Interface edits in a nanobody designed against a SnoaL-like protein

The target is a SnoaL-like domain-containing protein from Cupriavidus.

Target sequence: MTDMKSLAERLDRLEAAHAIRALKLRYLRACDDKDPEAMRACFVAEGAHIHYDRIGTFAGRDALVQCFAELACRPTLREMHFAGQGDIRVREDGTAEGSWDLAYLALDDASGSRTFLTGRYLDVYVRVEGAWVIRSTVFTTGLLSAGAG

Starting nanobody, numbered sequentially along the chain: QVQLQESGGGLVQAGGSLRLSCAASGRTDSLGRVGWFRQAPGKEREFVATVYLLFSKPVYADFVKGRFTLSRDNAKNMVYLQMNSLKPEDTAVYYCGAAEEVSLEYKPEKYDYWGQGTQVTVSS

A model of the two together, with the target as the first chain:
Amino acid sequence: MTDMKSLAERLDRLEAAHAIRALKLRYLRACDDKDPEAMRACFVAEGAHIHYDRIGTFAGRDALVQCFAELACRPTLREMHFAGQGDIRVREDGTAEGSWDLAYLALDDASGSRTFLTGRYLDVYVRVEGAWVIRSTVFTTGLLSAGAG
Amino acid sequence: QVQLQESGGGLVQAGGSLRLSCAASGRTDSLGRVGWFRQAPGKEREFVATVYLLFSKPVYADFVKGRFTLSRDNAKNMVYLQMNSLKPEDTAVYYCGAAEEVSLEYKPEKYDYWGQGTQVTVSS
Repeated sequence: MTDMKSLAERLDRLEAAHAIRALKLRYLRACDDKDPEAMRACFVAEGAHIHYDRIGTFAGRDALVQCFAELACRPTLREMHFAGQGDIRVREDGTAEGSWDLAYLALDDASGSRTFLTGRYLDVYVRVEGAWVIRSTVFTTGLLSAGAG
Repeated sequence: QVQLQESGGGLVQAGGSLRLSCAASGRTDSLGRVGWFRQAPGKEREFVATVYLLFSKPVYADFVKGRFTLSRDNAKNMVYLQMNSLKPEDTAVYYCGAAEEVSLEYKPEKYDYWGQGTQVTVSS
């Protein structure tokens, strides 16, 4: 027998997990669609911690977005990010964490290079004014295959 | 853990061309960018060009103005600098530099590994 308080807590966790999956998808699509402002909106306004293997560490969302706009926002670089379902847990303090397996494909029409990359995101999420945003994201590379460079 | 070795320098008349090569060995899979700097006598090492390896994006210093072209051969871990329309003011020791982290700053202190340098001399 589950009381109303317990049901509300279970529903909140399910809704949080659903919203966080949608958030991660929006972030990855912002990367693929070359949309710096959609990318920016996925993060806390201040103090985001971002570390991506083979790219670097960024203090705050604006540093990441600037790097993305300068290096990756060009039509000849065609990217596709495929994430798994995610292992998401809402913490007792109301934050959440997620672990995501990633497969990444890129074709660069200008250079002819091809990249296949896998790895894992370890993310921390917070709720700001009722919406989930990324507070911390760390990507660690797994497999890398690149050619025709 | 990463070793860089330059080659291809020499003496050339103004208007001529040279191709510099940078061979990378060791833990090269950790690198985010590889590039070229130069240093004339009595001057500080200055940025020439870099390529971001994951993004295959070259960036050039303003003074290059299309005269130099970066390219690479991933299979051989080679980065090349094709230098055309050379001027006497291009005379310098050219250094290959590499960094593990991607940065939009093109200063020598942002690069982690360096070669020994190769001399380029452009006569009038």

All structures and effects on binding described here are computed rather than measured.

Candidate 1 carries Y52M+S56R+K57N in CDR2. In the starting design, Y52 rests on target L71, S56 hydrogen-bonds to target S113, and K57 contacts target L71 and R74 while bonding to the E70 backbone. Set against that design, the variant has far inferior predicted binding. It cannot be placed reliably on the target, so contacts do not explain the loss, and the starting design remains the current lead.

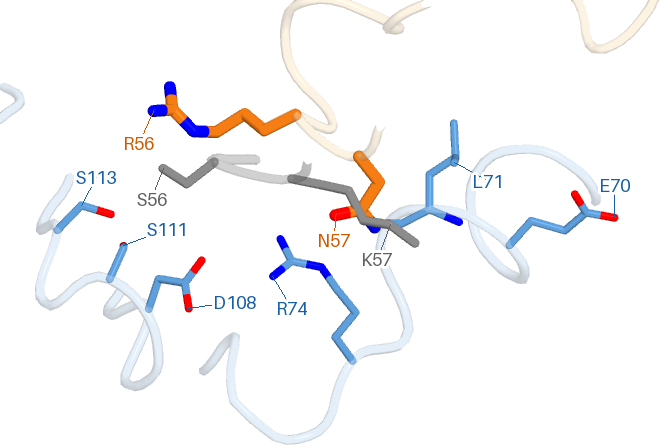
Binder edits K57N and S56R (old side chains gray, new ones orange) are shown with target E70, L71, R74 and S113 (blue). Only one of the repeated predictions is pictured each time, with dashes for its possible hydrogen bonds; the description keeps to bonds found in a majority of the models.

Candidate 2, Y52M+V102W, replaces the same tyrosine and a CDR3 valine that meets target I55 through both side chain and backbone. The binder is predicted to hold on far more loosely than the current lead, again without a dependable pose. Both candidates so far remove the ring that covers target L71, which suggests that it matters, although tryptophan may also be too large for position 102.

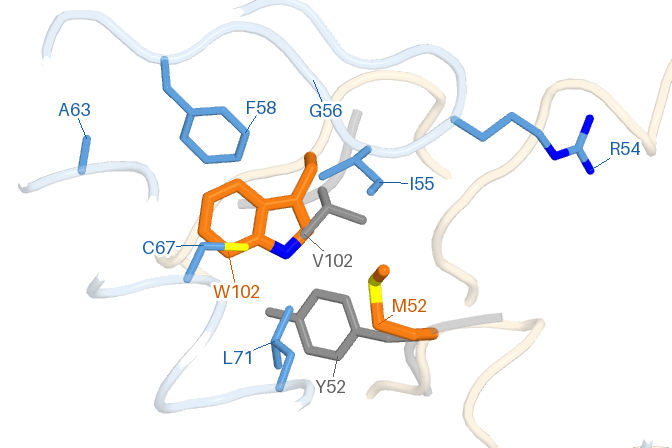
V102W and Y52M are laid onto the earlier design's pose, near target I55, C67 and L71.

Candidate 3 is R33Q+S56H+K57N. R33 in CDR1 has no persistent contact, while S56 engages target S113 and K57 engages target E70, L71 and R74. With these edits the binder is expected to attach more firmly, and it becomes the current lead. H56 lies against target D108 and S113 and hydrogen-bonds to T115, N57 keeps contact with target R74, and Q33 stays uninvolved. The histidine ring, which offers both surface and polar atoms, is a plausible but unisolated contributor. K57N is evidently tolerable in this setting.

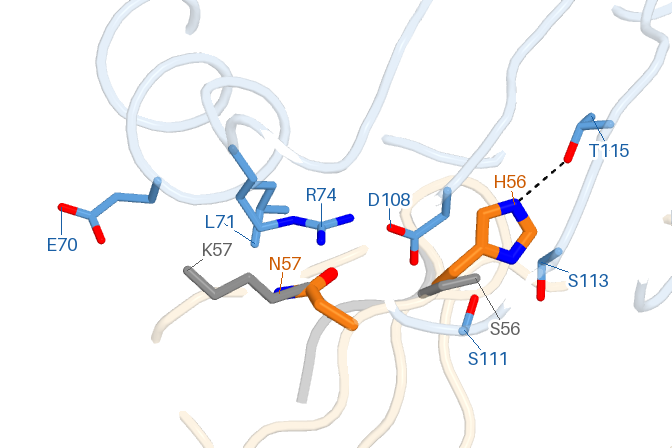
S56H and K57N are shown with target R74, D108, S113 and T115.

Candidate 4 introduces Y52D+F55W+N57D. Y52 touches target L71 and N57 touches target R74, while F55 sits among target I55, L71 and A72 and makes a backbone hydrogen bond with R74. Predicted binding is much lower, and no trustworthy pose emerges. A charge beside a target leucine, or a larger ring at 55, could disrupt this hydrophobic patch, but the effects cannot be separated.

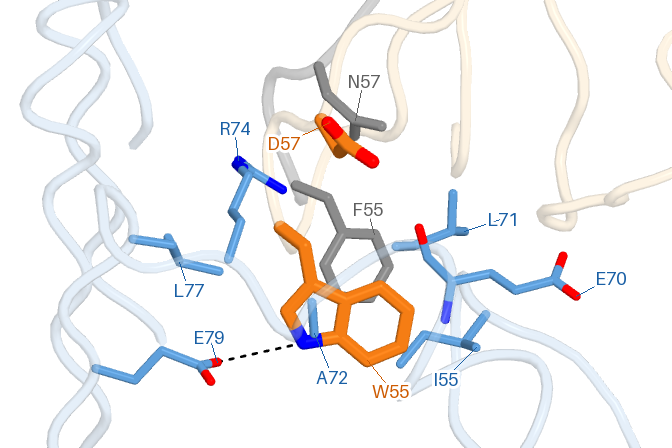
F55W and N57D are shown with target I55, L71, A72 and R74.

Candidate 5, V102L, lengthens the valine that touches target I55 and L71 and pairs with the I55 backbone. Compared with the current lead, its computed binding is inferior. Leucine keeps the same partners, and binder N74 gains a contact with target A146, so the contacts offer no clear explanation. The shorter, beta-branched valine may better suit the backbone pairing.

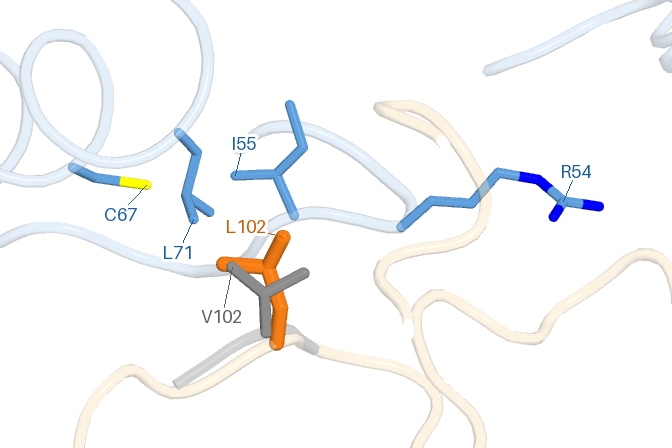
V102L is shown with target I55, C67 and L71.

Candidate 6 combines L31F+L54W+E100K. L31 in CDR1 makes a backbone hydrogen bond to target R54, L54 in CDR2 leans on target R54 and I55, and E100 in CDR3 only grazes that pair. The modelled hold on the target is looser than that of the current lead. W54 spreads across target I55, Y104, T115, L117 and L144, but F31 loses the hydrogen bond and binder V102 parts from target L71. The added bulk may cost more in neighboring contacts than it returns.

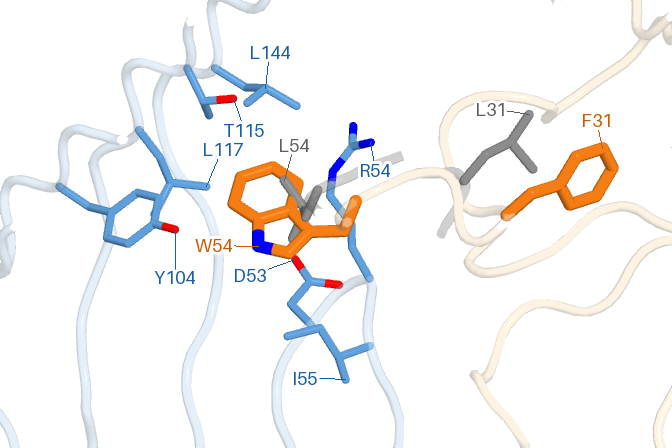
L54W and L31F are shown with target R54, I55, Y104, L117 and L144.

Candidate 7, L31I+A99P+E101N, alters the leucine bonded to target R54 and two CDR3 residues: A99, which has no lasting contact, and E101, which lies on target I55 and G56. The binder is predicted to attach more firmly, and all three edits are carried forward. N101 hydrogen-bonds to the target T57 backbone. I31 keeps its bond to target R54, which now also bonds to the backbone of binder T28 and pairs with that of D29. These gains appear to outweigh the packing lost by binder H56 and N57 and the approach of D29 to the like-charged target D53. Proline might also stiffen CDR3.

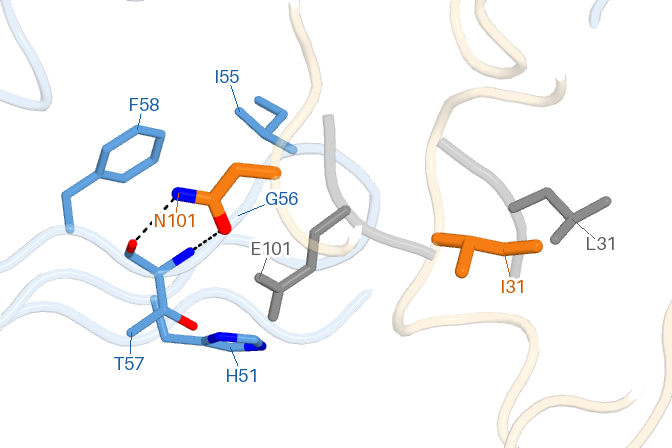
E101N and L31I are shown with target I55, G56, T57 and F58.

Candidate 8 is L53I+N101F. L53 in CDR2 brushes target R54, L144 and A146, and N101 contacts target G56 and the T57 backbone. For this pair, computed binding is lower. The pose moves, with F101 lying along target T57, F58 and A59 and binder V102 pairing with target T57, while binder T28 and I31 lose their bonds to target R54. Phenylalanine cannot supply the amide's hydrogen bond, and accommodating it may pull CDR1 out of position.

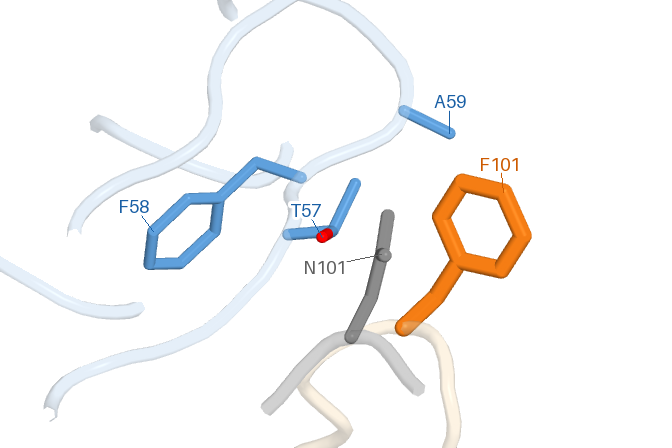
N101F is shown with target T57, F58 and A59, with the old binder laid onto the new pose.

Candidate 9 carries T28W+G32Y+L53M. In CDR1, T28 bonds through its backbone to target R54, which G32 and the CDR2 residue L53 touch only lightly. Against the current lead, predicted binding proves far inferior. Y32 presses on target R54 and I55 in a displaced pose, W28 and M53 find no stable partner, and the backbone bonds from binder positions 28, 29 and 31 disappear. Large rings probably keep CDR1 from closing around the target arginine.

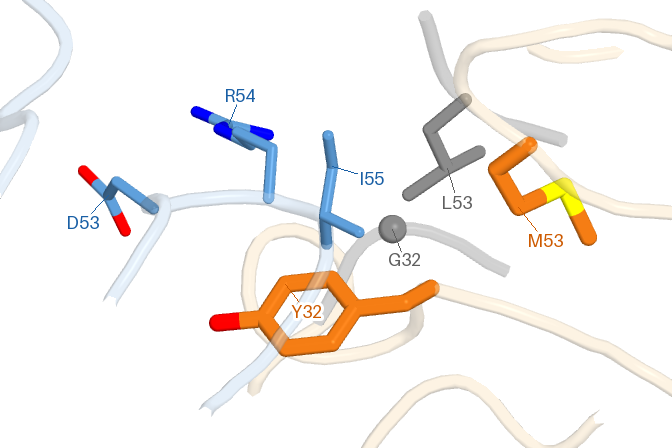
G32Y and L53M are shown with target D53, R54 and I55.

Candidate 10 has the single edit L53W, at the leucine that just reaches target R54, L144 and A146. The binder is predicted to hold on more tightly and becomes the current lead. W53 settles against target R54 and L144. Binder D29 gains a salt bridge with target R54 and a hydrogen bond to T141, although binder N74 loses a bond to the target A146 backbone. The broad indole likely fills space that the aliphatic side chains leave open, and may steady the arginine for the salt bridge.

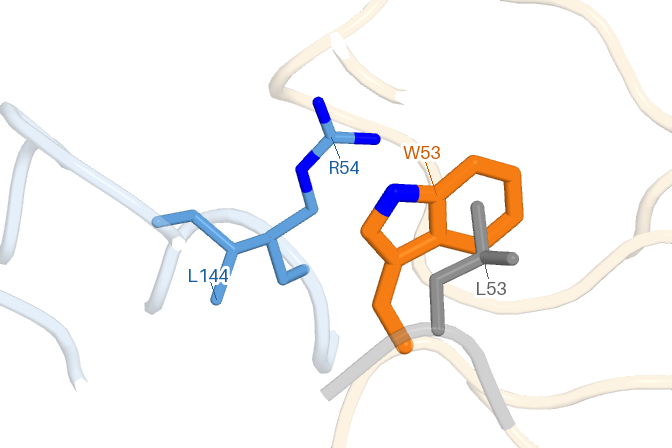
L53W is shown with target R54 and L144.

Candidate 11 is F55L+L104V. F55 now nestles among target I55, L71, A72, L77 and E79, and L104 in CDR3 rests on target E70 and L71. Carrying these edits, the binder is expected to attach less firmly. V104 retains both partners, whereas L55 keeps only target L71, and hydrogen bonds to target T141 and S111 are lost elsewhere. An underfilled pocket around position 55 is the likelier cause.

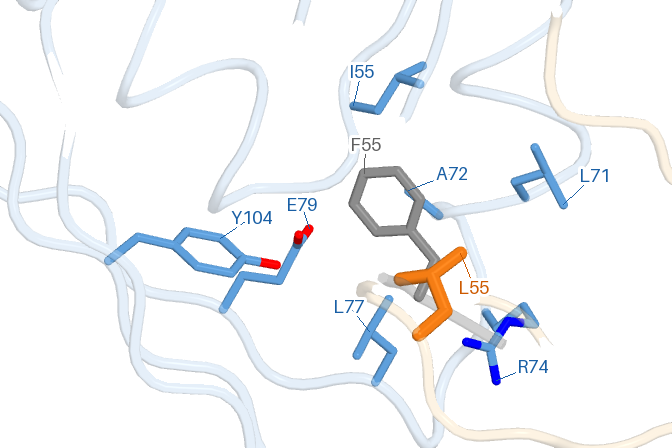
F55L is shown with target I55, L71, A72, L77 and E79.

Candidate 12, S30Y+F55N, changes the same phenylalanine and a CDR1 serine that skims target D53 and R54. Modelled binding is lower. Y30 reaches target H51, but N55 makes only marginal contact with target R74, S113 and T115. A small polar amide seems a poor substitute for a ring in this largely nonpolar pocket.

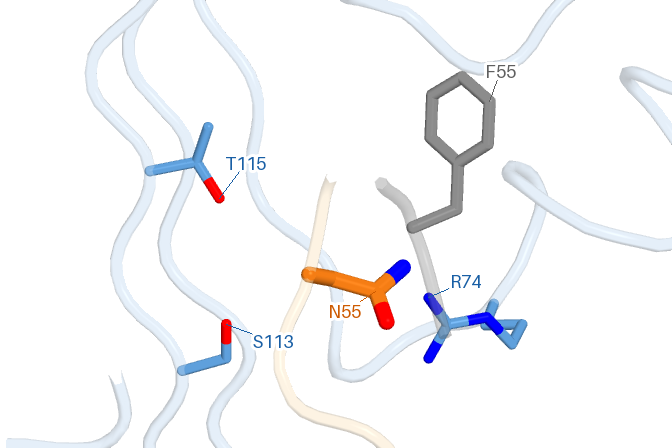
F55N is shown with target R74, S113 and T115, with the old binder laid onto the new pose.

Candidate 13 places E100G+K110N in CDR3. E100 sits at the fringe of target I55, G56 and T57, and K110 has no regular contact. Set against the current lead, the variant has superior predicted binding, and both edits are kept. The contacts hardly change and do not account for the gain. Glycine may ease the backbone next to binder N101 and V102.

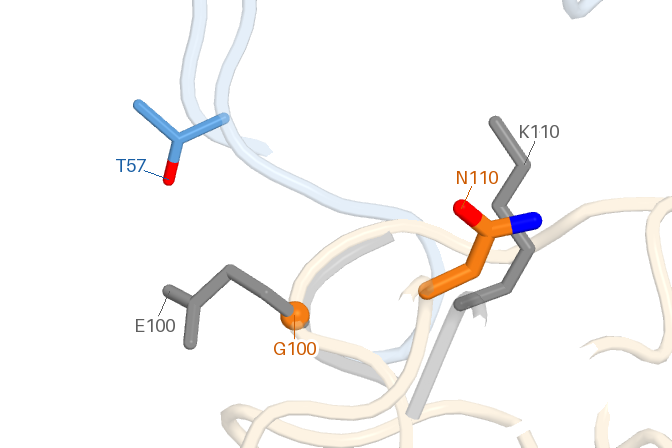
E100G and K110N are shown with target T57.

Candidate 14, I31W, replaces the isoleucine whose backbone bonds to target R54. After this edit, the binder is predicted to hold on far more loosely than the current lead. The binder repositions, and W31 scarcely reaches the arginine. Binder T28 loses its hydrogen bond, and D29 loses both its salt bridge and its bond to target T141. New contacts from binder W53 and V102 apparently do not compensate. Together with L31F, this suggests that an aromatic ring does not fit here.

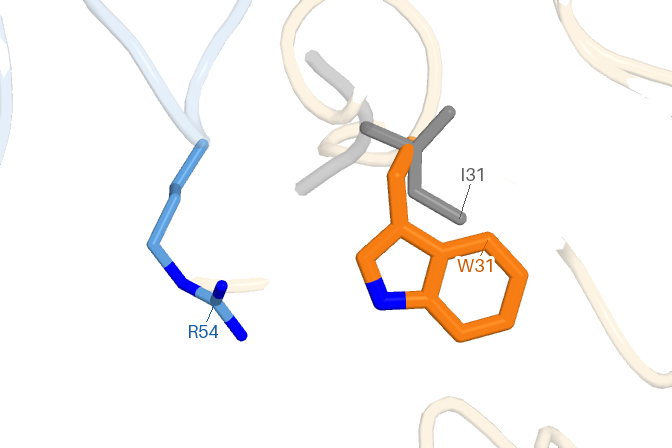
I31W is shown with target R54.

Candidate 15 is D29L+N101F+S103Y. D29 forms the salt bridge with target R54 and bonds to T141, N101 bonds to the target T57 backbone, and S103 in CDR3 grazes target L71. The binder is expected to attach much less firmly. L29 keeps the backbone pairing but cannot make either polar side-chain interaction, and Y103 finds no steady partner. As in candidate 8, the pose moves and binder T28 and I31 release target R54, here joined by W53. Removing the carboxylate probably compounds a disturbance from F101.

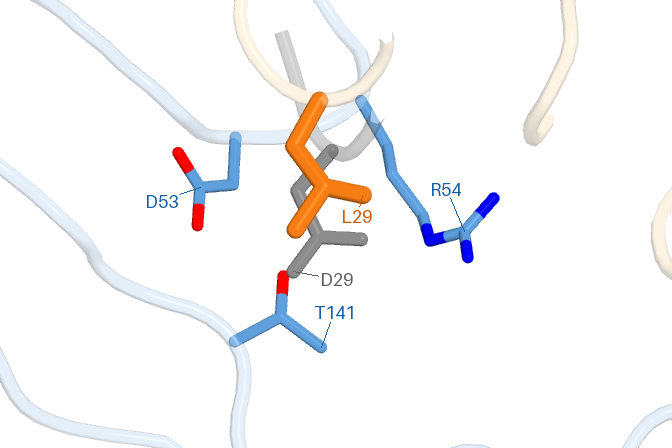
D29L is shown with target D53, R54 and T141.

The best design overall is candidate 13, which carries L31I+R33Q+L53W+S56H+K57N+A99P+E100G+E101N+K110N. It is predicted to bind far better than the starting design, and its interface is modelled with confidence.

Final sequence: QVQLQESGGGLVQAGGSLRLSCAASGRTDSIGQVGWFRQAPGKEREFVATVYWLFHNPVYADFVKGRFTLSRDNAKNMVYLQMNSLKPEDTAVYYCGAPGNVSLEYKPENYDYWGQGTQVTVSS

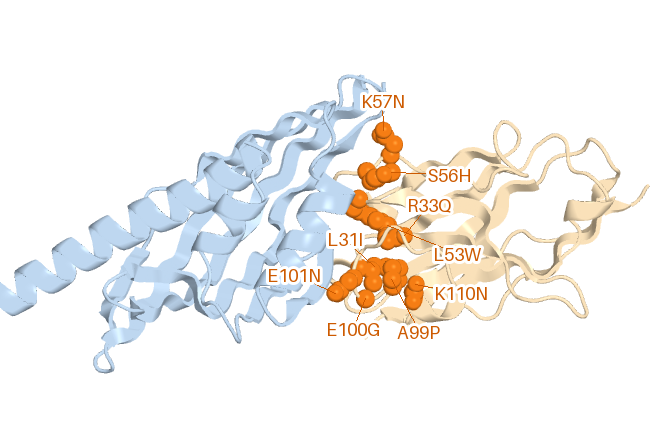
The final complex is shown with the target in pale blue, the binder in pale orange, and side chains that differ from the start as orange spheres.

The predictions favor a binder that surrounds target R54, using the backbones of T28, D29 and I31, the carboxylate of D29 and a tryptophan at 53. On the hydrophobic surface around target I55 and L71, they favor keeping binder Y52, L54, F55, V102 and L104, with phenylalanine filling the pocket and valine preferred to leucine at 102. Polar side chains appear to suit the margins, where binder N101 bonds to the target T57 backbone, N57 bonds to target D108 and S111, and H56 lies against target R74, although each arrived alongside other edits.

The predictions disfavor designs with large rings at binder positions 28, 31, 32, 54, 101 or 102, or with Y52, F55 or D29 replaced, though most of that evidence comes from combined edits. Added bulk is favored at 53, where it reinforces existing contacts, whereas every candidate that shifts the pose and breaks CDR1 bonds to target R54 has weaker predicted binding, whatever it gains elsewhere.